# Fitting a minibinder to an anti-sigma factor antagonist

The binder covered a mostly helical surface on the anti-sigma factor antagonist from Selenomonas, where nonpolar side chains lay among charged residues and neighboring loops. All structures and binding effects described here came from computation, not measurement.

Target sequence: MTDLAMTFAQAEKGSWHIWQLAGRLDRATAAQVQAEGETLLQQTDRLAIDLSELAYISSAGIRVLLLLAKQAEDASQPFCLCSPQGIVREVLEISRMDMFLSICPSVDALEEGA

Starting binder sequence: SPAMRRLRRGLLDFAIELIDFIREELEANGIDPDDVDVPDFGDDFDQFPPRIQRALRRYMKRFAYIVAEIQN

Predicted complex (target, then binder):
């Protein structure tokens, strides 16, 4: 892989659609992630973003996650981040993103809802 | 409740505005926002130019008021 762009994988767990991000979420990939995330929110009932393979996130990336959370909030749609690791976990902790976003330690911790 | 949804939406809008403000101020000072760590909300704003430090402290006061309203 010579381009550090995003790759996506998708799965289902109970009522949740799981969208895994791998690579870097920064200025170069933010628009792509936003567009796909907006589409997935429109196409699914409950969306979880699996961050376990995300190697890096910048403030541009955090902005995208906040925008997606806002769209989900407007639609009363469950939305969660899962499994942040390494520097991504540190960035989310330092920026206090748990005050704005639902963050779970793993996909296994997702609650089955009504 | 509709009231709680508006409050949560307002908190998200604040977070987005804060991110946008920080990125715009860094760019105005010739700093690539993607080359700087996301701000530590503790006491260590010293890594930023003084004008940005003052603006960040103003935004953090506004954030603290919003959090206090949610908790009360």
């Amino acid at each position: 892989m010579t381009d550090l762009a995003m790759t996506f994988a998708q799965a289902e767990k109970g009522s949740w659609h799981i969208w895994q991000l791998a690579g870097r979420l920064d200025r170069a990939t933010a628009a792509q992630v936003q567009a796909e995330g907006e589409t997935l929110l429109q196409q699914t009932d409950r969306l979880a973003i699996d961050l376990s393979e995300l190697a890096y996130i910048s403030s541009a990336g955090i902005r995208v996650l906040l925008l997606l959370a806002k769209q989900a909030e407007d639609a009363s749609q469950p939305f969660c981040l899962c499994s942040p690791q390494g520097i991504v976990r540190e960035v989310l902790e330092i920026s206090r993103m748990d005050m704005f976003l639902s963050i779970c330690p793993s996909v296994d911790a997702l609650e089955e809802g009504a | 409740s509709p009231a709680m949804r508006r409050l949560r939406r307002g908190l998200l809008d604040f977070a987005i505005e804060l991110i946008d403000f920080i990125r715009e101020e860094l760019e105005a000072n010739g700093i690539d926002p993607d080359d700087v760590d996301v701000p530590d909300f503790g006491d260590d704003f010293d890594q930023f130019p003084p004008r940005i430090q003052r603006a960040l402290r103003r935004y953090m006061k506004r954030f603290a008021y919003i959090v206090a309203e949610i908790q009360n």

The binder had 72 residues and three helices, the first of which supplied most of the contacts. Each trial mutated the best design so far, called the reference, and only improvements were carried forward.

## Trial 1: positions 8 and 41

With lysine in place of Arg8 and isoleucine in place of Phe41, predicted affinity roughly matched the reference. In helix 1, Lys8 preserved the salt bridge to target Glu73. In helix 2, Ile41 gave up the contact with target Ser95, which therefore seemed dispensable.

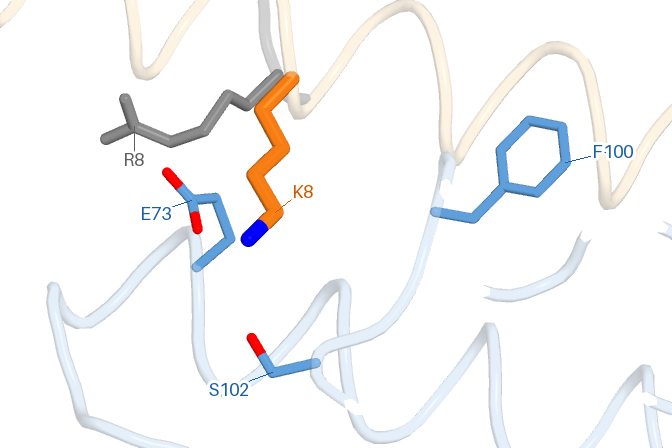
Lysine in place of binder Arg8, with the old side chain gray, the new one orange, and target Glu73, Phe100 and Ser102 blue. In every panel, a dashed line is a polar contact in that particular model; the text counts only contacts that most of the models share.

## Trial 2: positions 14 and 39

For methionine in place of Phe14 and lysine in place of Pro39, the predicted result was a large gain in binding. Phe14, in helix 1, had grazed target Phe100, while methionine made no steady contact. Pro39, in helix 2, had brushed target Ile94 and Ser95, while lysine rested against target Ile87.

Lysine's long carbon chain can cover nonpolar surface, and removing proline may have steadied the helix, but neither mutation was tested alone. Both entered the reference.

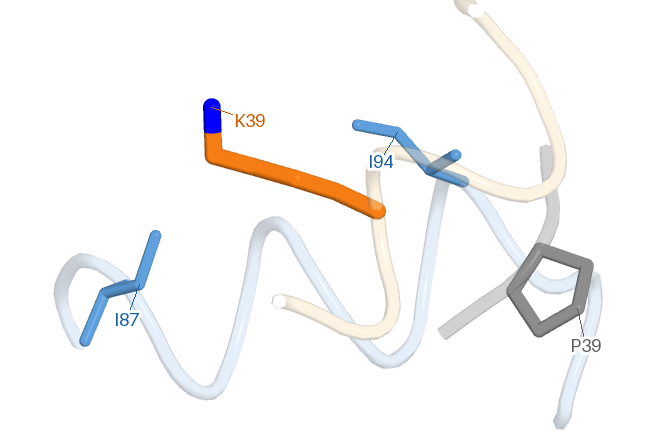
Lysine in place of binder Pro39 near target Ile87 and Ile94, with the old binder laid onto the new pose.

## Trial 3: position 12

Due to lysine in place of Leu12, the modelled interaction was reinforced. From helix 1, leucine had lain against target Ala69, Lys70, Glu73 and Phe100. Lysine kept these neighbors, now forming a salt bridge with Glu73 and a hydrogen bond to the backbone of Phe100.

Its carbon chain probably stood in for leucine while its charged tip engaged polar groups that leucine could not. This variant became the reference.

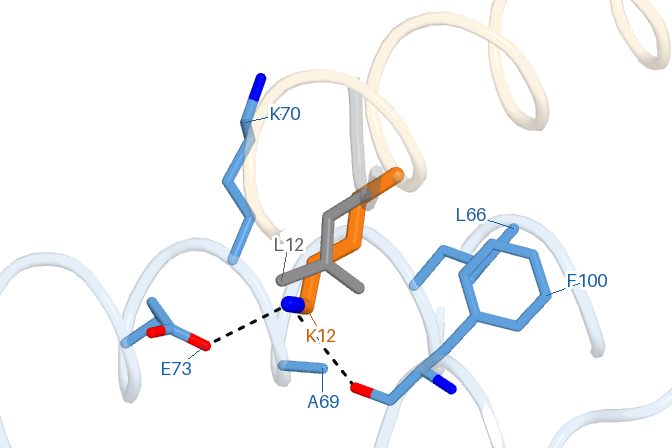
Lysine in place of binder Leu12 among target Leu66, Ala69, Lys70, Glu73 and Phe100.

## Trial 4: positions 38 and 71

Alanine in place of Val38, with leucine in place of Gln71, strongly disfavored predicted binding. Val38, in helix 2, had nestled against target Ser59, Ile62 and Val91, but the smaller alanine reached only Val91. In helix 3, position 71 lost its faint contact with target Met99, and binder Phe63 and Val67 let go of target Phe100 and Met99, respectively. Thinner packing may explain the loss, though neither mutation could take sole blame.

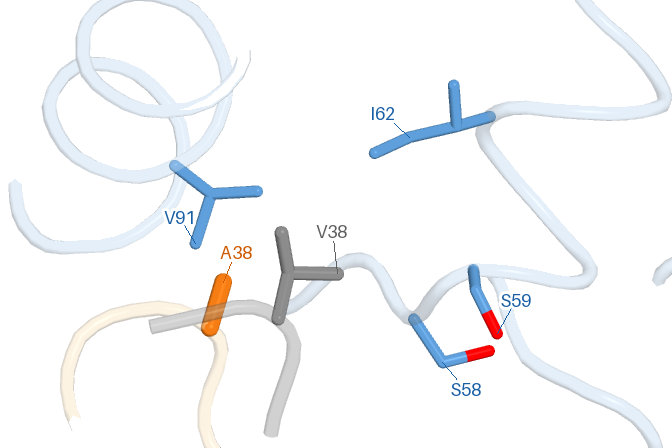
Alanine in place of binder Val38 beside target Ser58, Ser59, Ile62 and Val91.

## Trial 5: positions 18 and 37

Next to the reference, the variant with alanine in place of Leu18 and asparagine in place of Asp37 was predicted to bind far worse. Asp37, in a binder loop, had hydrogen-bonded to target Tyr56, and asparagine did not. Position 18, in helix 1, had no steady target contact before or after, so any effect there was presumably indirect.

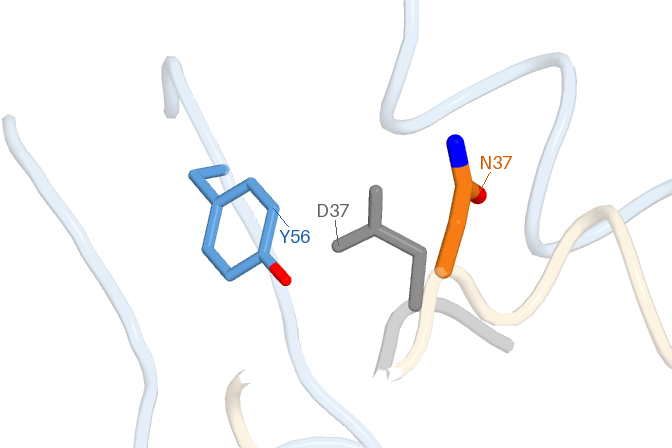
Asparagine in place of binder Asp37 near target Tyr56.

## Trial 6: positions 37 and 38

In silico, asparagine in place of Asp37 and alanine in place of Val38 left affinity about unchanged. Position 37 traded its bond to target Tyr56 for packing against target Val91, while Ala38 lost valine's contacts and only skimmed target Ile94 and Ser95. Binder Asp34 and Val36 gained backbone hydrogen bonds to target Tyr56, suggesting that a rearranged loop offset the losses.

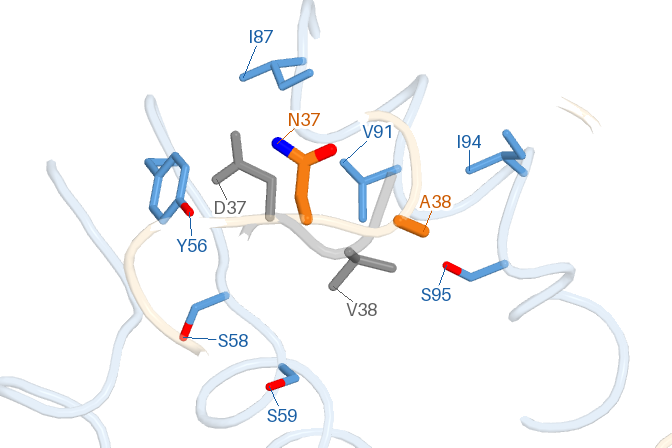
Asparagine in place of binder Asp37 and alanine in place of Val38, with target residues including Tyr56, Val91, Ile94 and Ser95.

## Trial 7: positions 32 and 63

With lysine in place of Asp32 and valine in place of Phe63, computed affinity fell far below the reference. Loop residue Asp32 had formed a salt bridge with target Arg27, and Phe63, in helix 3, had pressed against target Arg96, Met99 and Phe100. The variant could not be placed reliably, leaving its contacts unknown. Charge repulsion and loss of the aromatic ring were both plausible causes.

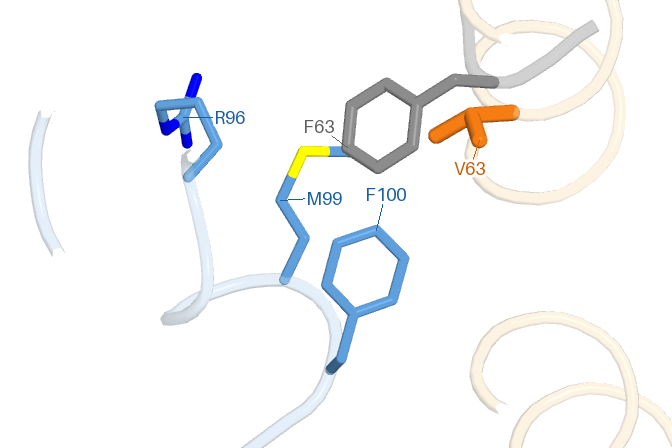
Valine in place of binder Phe63, with target Arg96, Met99 and Phe100.

## Trial 8: positions 12 and 23

For valine in place of Lys12 and glutamine in place of Arg23, the prediction was a loss of binding. Valine touched target Leu66, Lys70 and Phe100 but could not reproduce lysine's salt bridge or hydrogen bond. Farther along helix 1, Gln23 kept the hydrogen bond to target Ser59, lost contact with target Ala60 and removed a like charge near target Arg27. Losing lysine's polar contacts was a likely contributor, given trial 3.

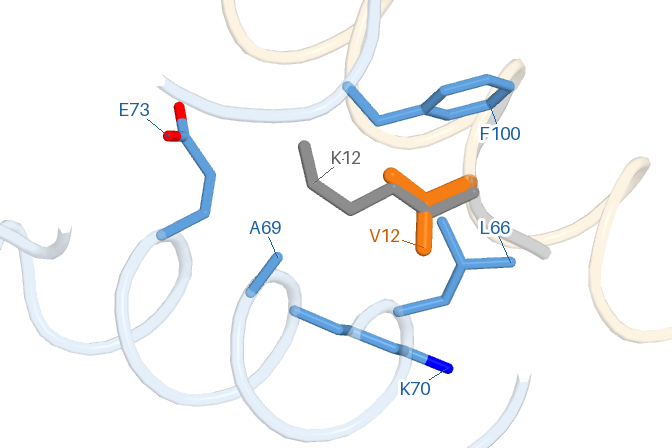
Valine in place of binder Lys12 among target Leu66, Ala69, Lys70, Glu73 and Phe100.

## Trial 9: position 35

Due to glutamate in place of Asp35, the predicted interaction was undermined. Neither acidic side chain made steady contact with the target from this loop position, so the contacts did not explain the result.

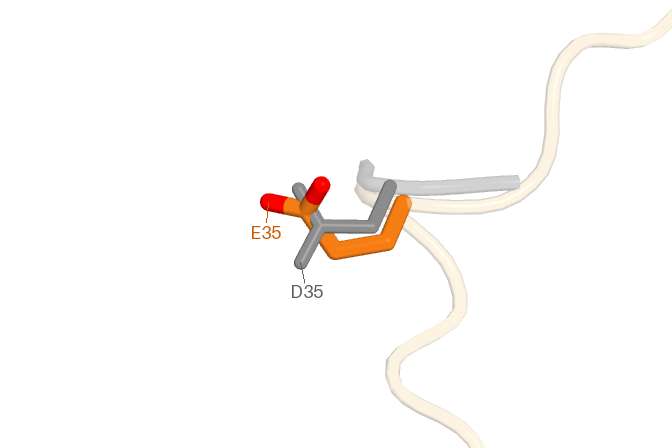
Glutamate in place of binder Asp35, with no target residue close enough to draw.

## Trial 10: positions 15 and 61

Leucine in place of Ala15, with arginine in place of Lys61, had a roughly neutral influence on modelled binding. In helix 1, leucine kept alanine's contact with target Phe100 and also reached target Leu66, while binder Arg8 stopped packing against target Glu73. Position 61, in helix 3, had no steady target partner either way.

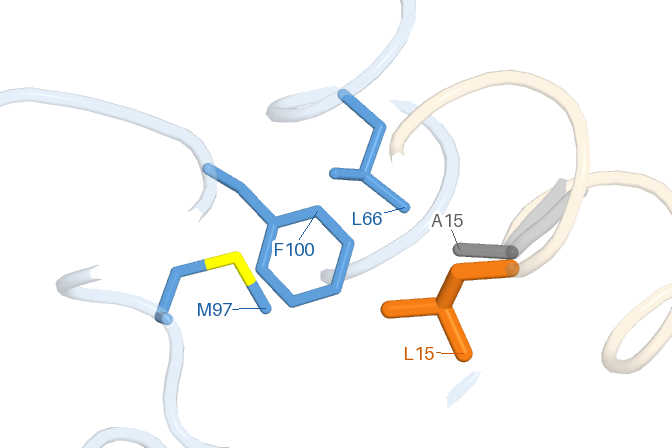
Leucine in place of binder Ala15 near target Leu66, Met97 and Phe100.

## Trial 11: position 38

Next to the reference, the variant with alanine in place of Val38 was expected to bind worse. Packing against target Ser59, Ile62 and Val91 gave way to a glancing contact with Ile94. The neighboring binder residues Asp37 and Lys39 also lost their hold on target Tyr56 and Ile87, respectively. Valine's branched side chain seemed to seat this segment, although trial 6 suggested that another loop arrangement could manage without it.

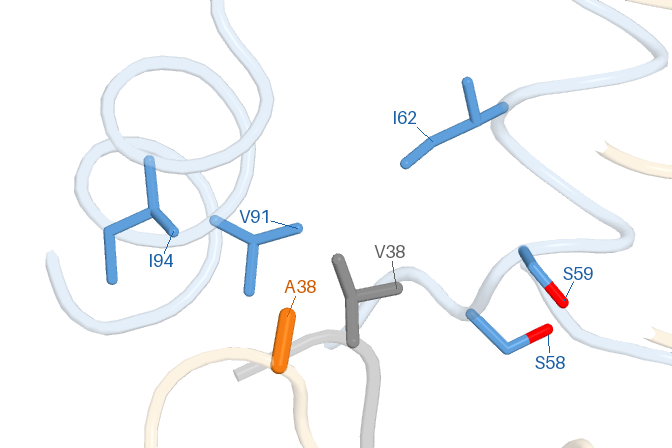
Alanine in place of binder Val38, with target Ser58, Ser59, Ile62, Val91 and Ile94.

## Trial 12: position 51

In silico, alanine in place of Arg51 lowered affinity. This helix 3 position had no steady target contact in either design, so the interface offered no explanation.

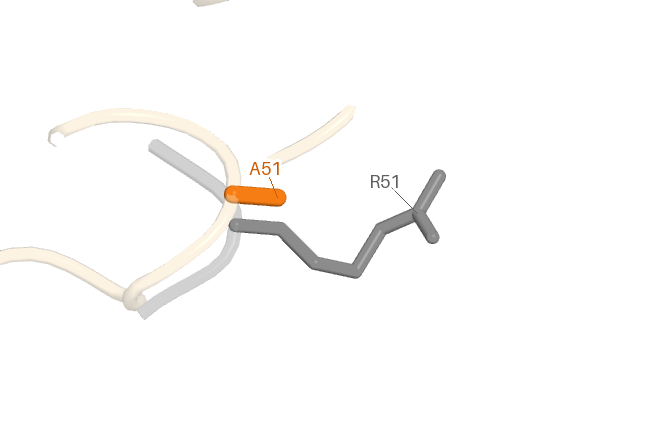
Alanine in place of binder Arg51, with no target residue near enough to show.

## Trial 13: position 37

With asparagine in place of Asp37, predicted affinity decreased relative to the reference. The hydrogen bond to target Tyr56 disappeared without replacement. A neutral amide generally accepts hydrogen bonds less strongly than a carboxylate, which may have mattered without the new backbone bonds seen in trial 6.

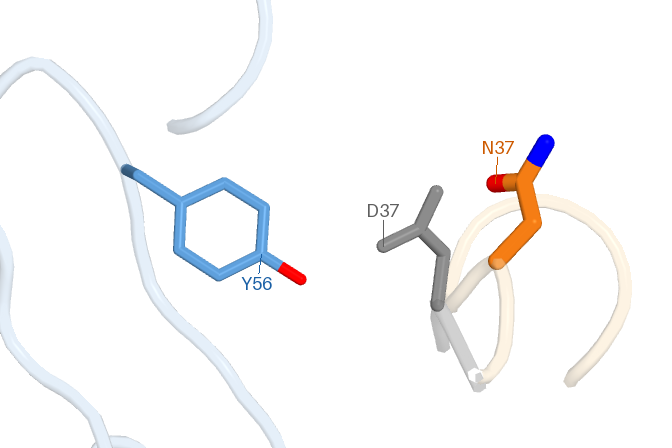
Asparagine in place of binder Asp37 beside target Tyr56.

## Trial 14: position 15

For leucine in place of Ala15, computed binding was about at parity with the reference. Leucine again added contact with target Leu66 while retaining Phe100. There was apparently room for a larger nonpolar side chain, but little reward for filling it.

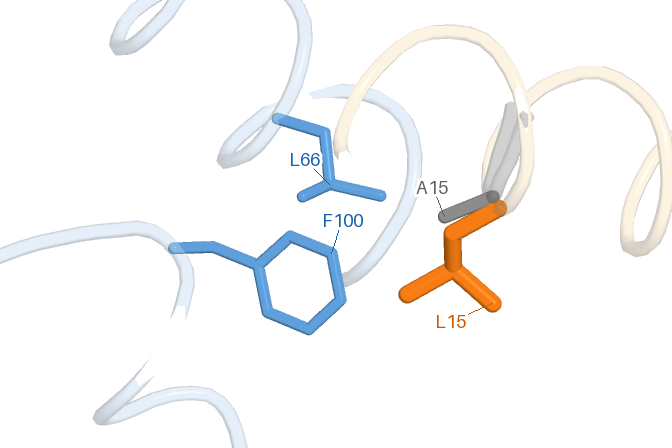
Leucine in place of binder Ala15 beside target Leu66 and Phe100.

## Trial 15: positions 37 and 70

Due to asparagine in place of Asp37 and leucine in place of Ile70, the modelled interaction was weakened. Asn37 lost the bond to target Tyr56 and merely brushed target Ile87 and Val91. Binder Asp34 gained a backbone bond to that tyrosine, apparently too little to compensate. Position 70, in helix 3, had no steady target contact with either side chain, and the outcome resembled that of Asn37 alone.

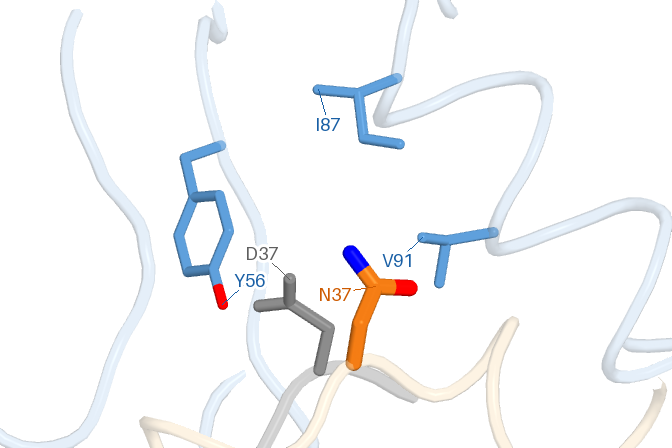
Asparagine in place of binder Asp37, with target Tyr56, Ile87 and Val91.

## Trial 16: position 18

Alanine in place of Leu18 strongly disfavored predicted binding. Neither residue steadily touched the target, yet binder Phe63 lost its packing against target Met99, as in trial 5. Leu18 may have supported the binder's own core, holding helix 3 in position, although the interface contacts could not establish this.

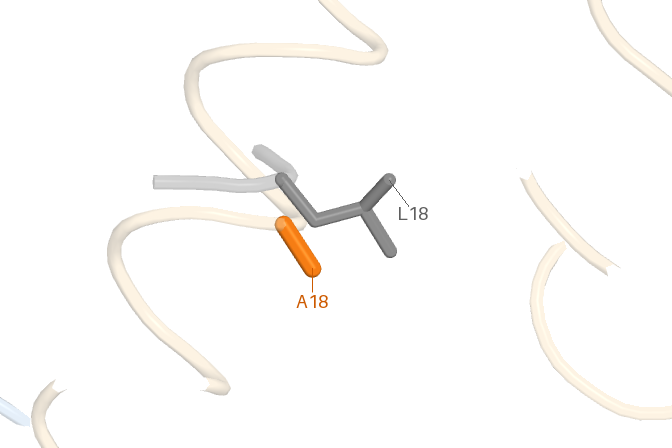
Alanine in place of binder Leu18, with no target residue close enough to draw.

## Trial 17: position 16

Next to the reference, the variant with glutamine in place of Ile16 was predicted to bind far worse. From the middle of helix 1, isoleucine had fitted against target Arg63, Leu66 and Leu67. No trustworthy pose emerged for the variant, but a polar amide was probably ill suited to this largely nonpolar patch.

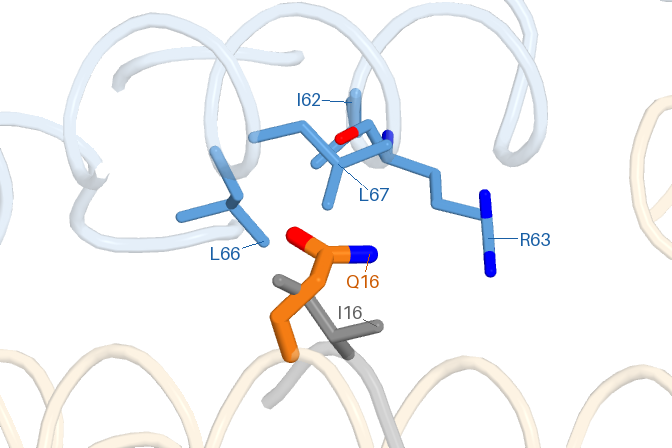
Glutamine in place of binder Ile16 near target Ile62, Arg63, Leu66 and Leu67, with the variant laid onto the earlier design's pose.

## Trial 18: positions 15 and 70

In silico, leucine in place of both Ala15 and Ile70 scarcely altered affinity. Leu15 once more reached target Leu66 as well as Phe100, and position 70 still lacked a steady target partner, echoing the result for Leu15 alone.

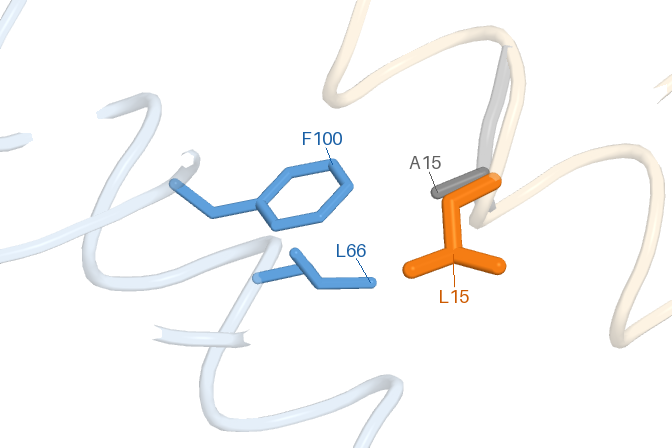
Leucine in place of binder Ala15, with target Leu66 and Phe100.

## What this target wants from a binder

The best design came from trial 3. It carried lysine in place of Leu12, methionine in place of Phe14 and lysine in place of Pro39, and was predicted to bind far better than the start, with a confidently modelled interface.

Final binder sequence: SPAMRRLRRGLKDMAIELIDFIREELEANGIDPDDVDVKDFGDDFDQFPPRIQRALRRYMKRFAYIVAEIQN

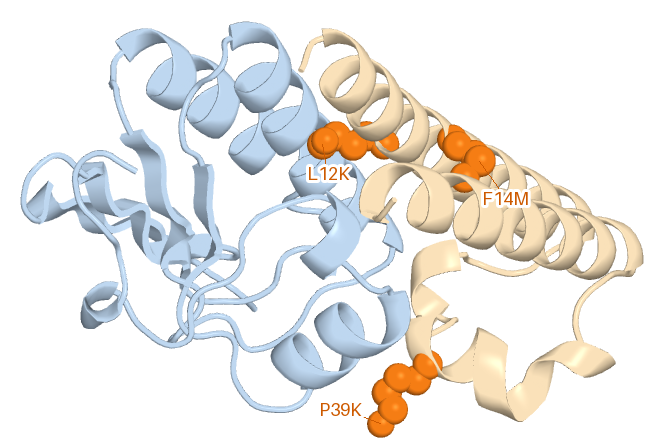
The whole final complex, with the target pale blue, the binder pale orange and the side chains that differ from the start as orange spheres.

The predictions favored a nonpolar face on binder helix 1, with Ile16 against target Leu66 and Leu67, Ile19 against target Ile62, and Leu11 against target Phe100. Alanine or leucine served at position 15. Position 12 did best with lysine, which combined packing with a salt bridge to target Glu73. Around this face, binder Arg8, Arg9, Asp13, Asp20 and Asp32 paired with target Glu73, Asp74, Lys70, Arg63 and Arg27, respectively, though none was tested alone.

Elsewhere, the favored binder offered Asp37 as a hydrogen-bond acceptor for target Tyr56 and the branched Val38 to target Ile62 and Val91. In the final model, its Lys39 lay along target Ile87 and Ile94 and paired with Glu90, while its aromatic Phe63 covered target Met99 and Phe100.

The predictions argued against putting polar glutamine at binder position 16, trimming Val38 or neutralizing Asp37 singly, and reversing the charge at 32 while shrinking Phe63. They also favored keeping binder Asp35, Arg51 and especially Leu18, so a residue without target contacts was not necessarily free to change.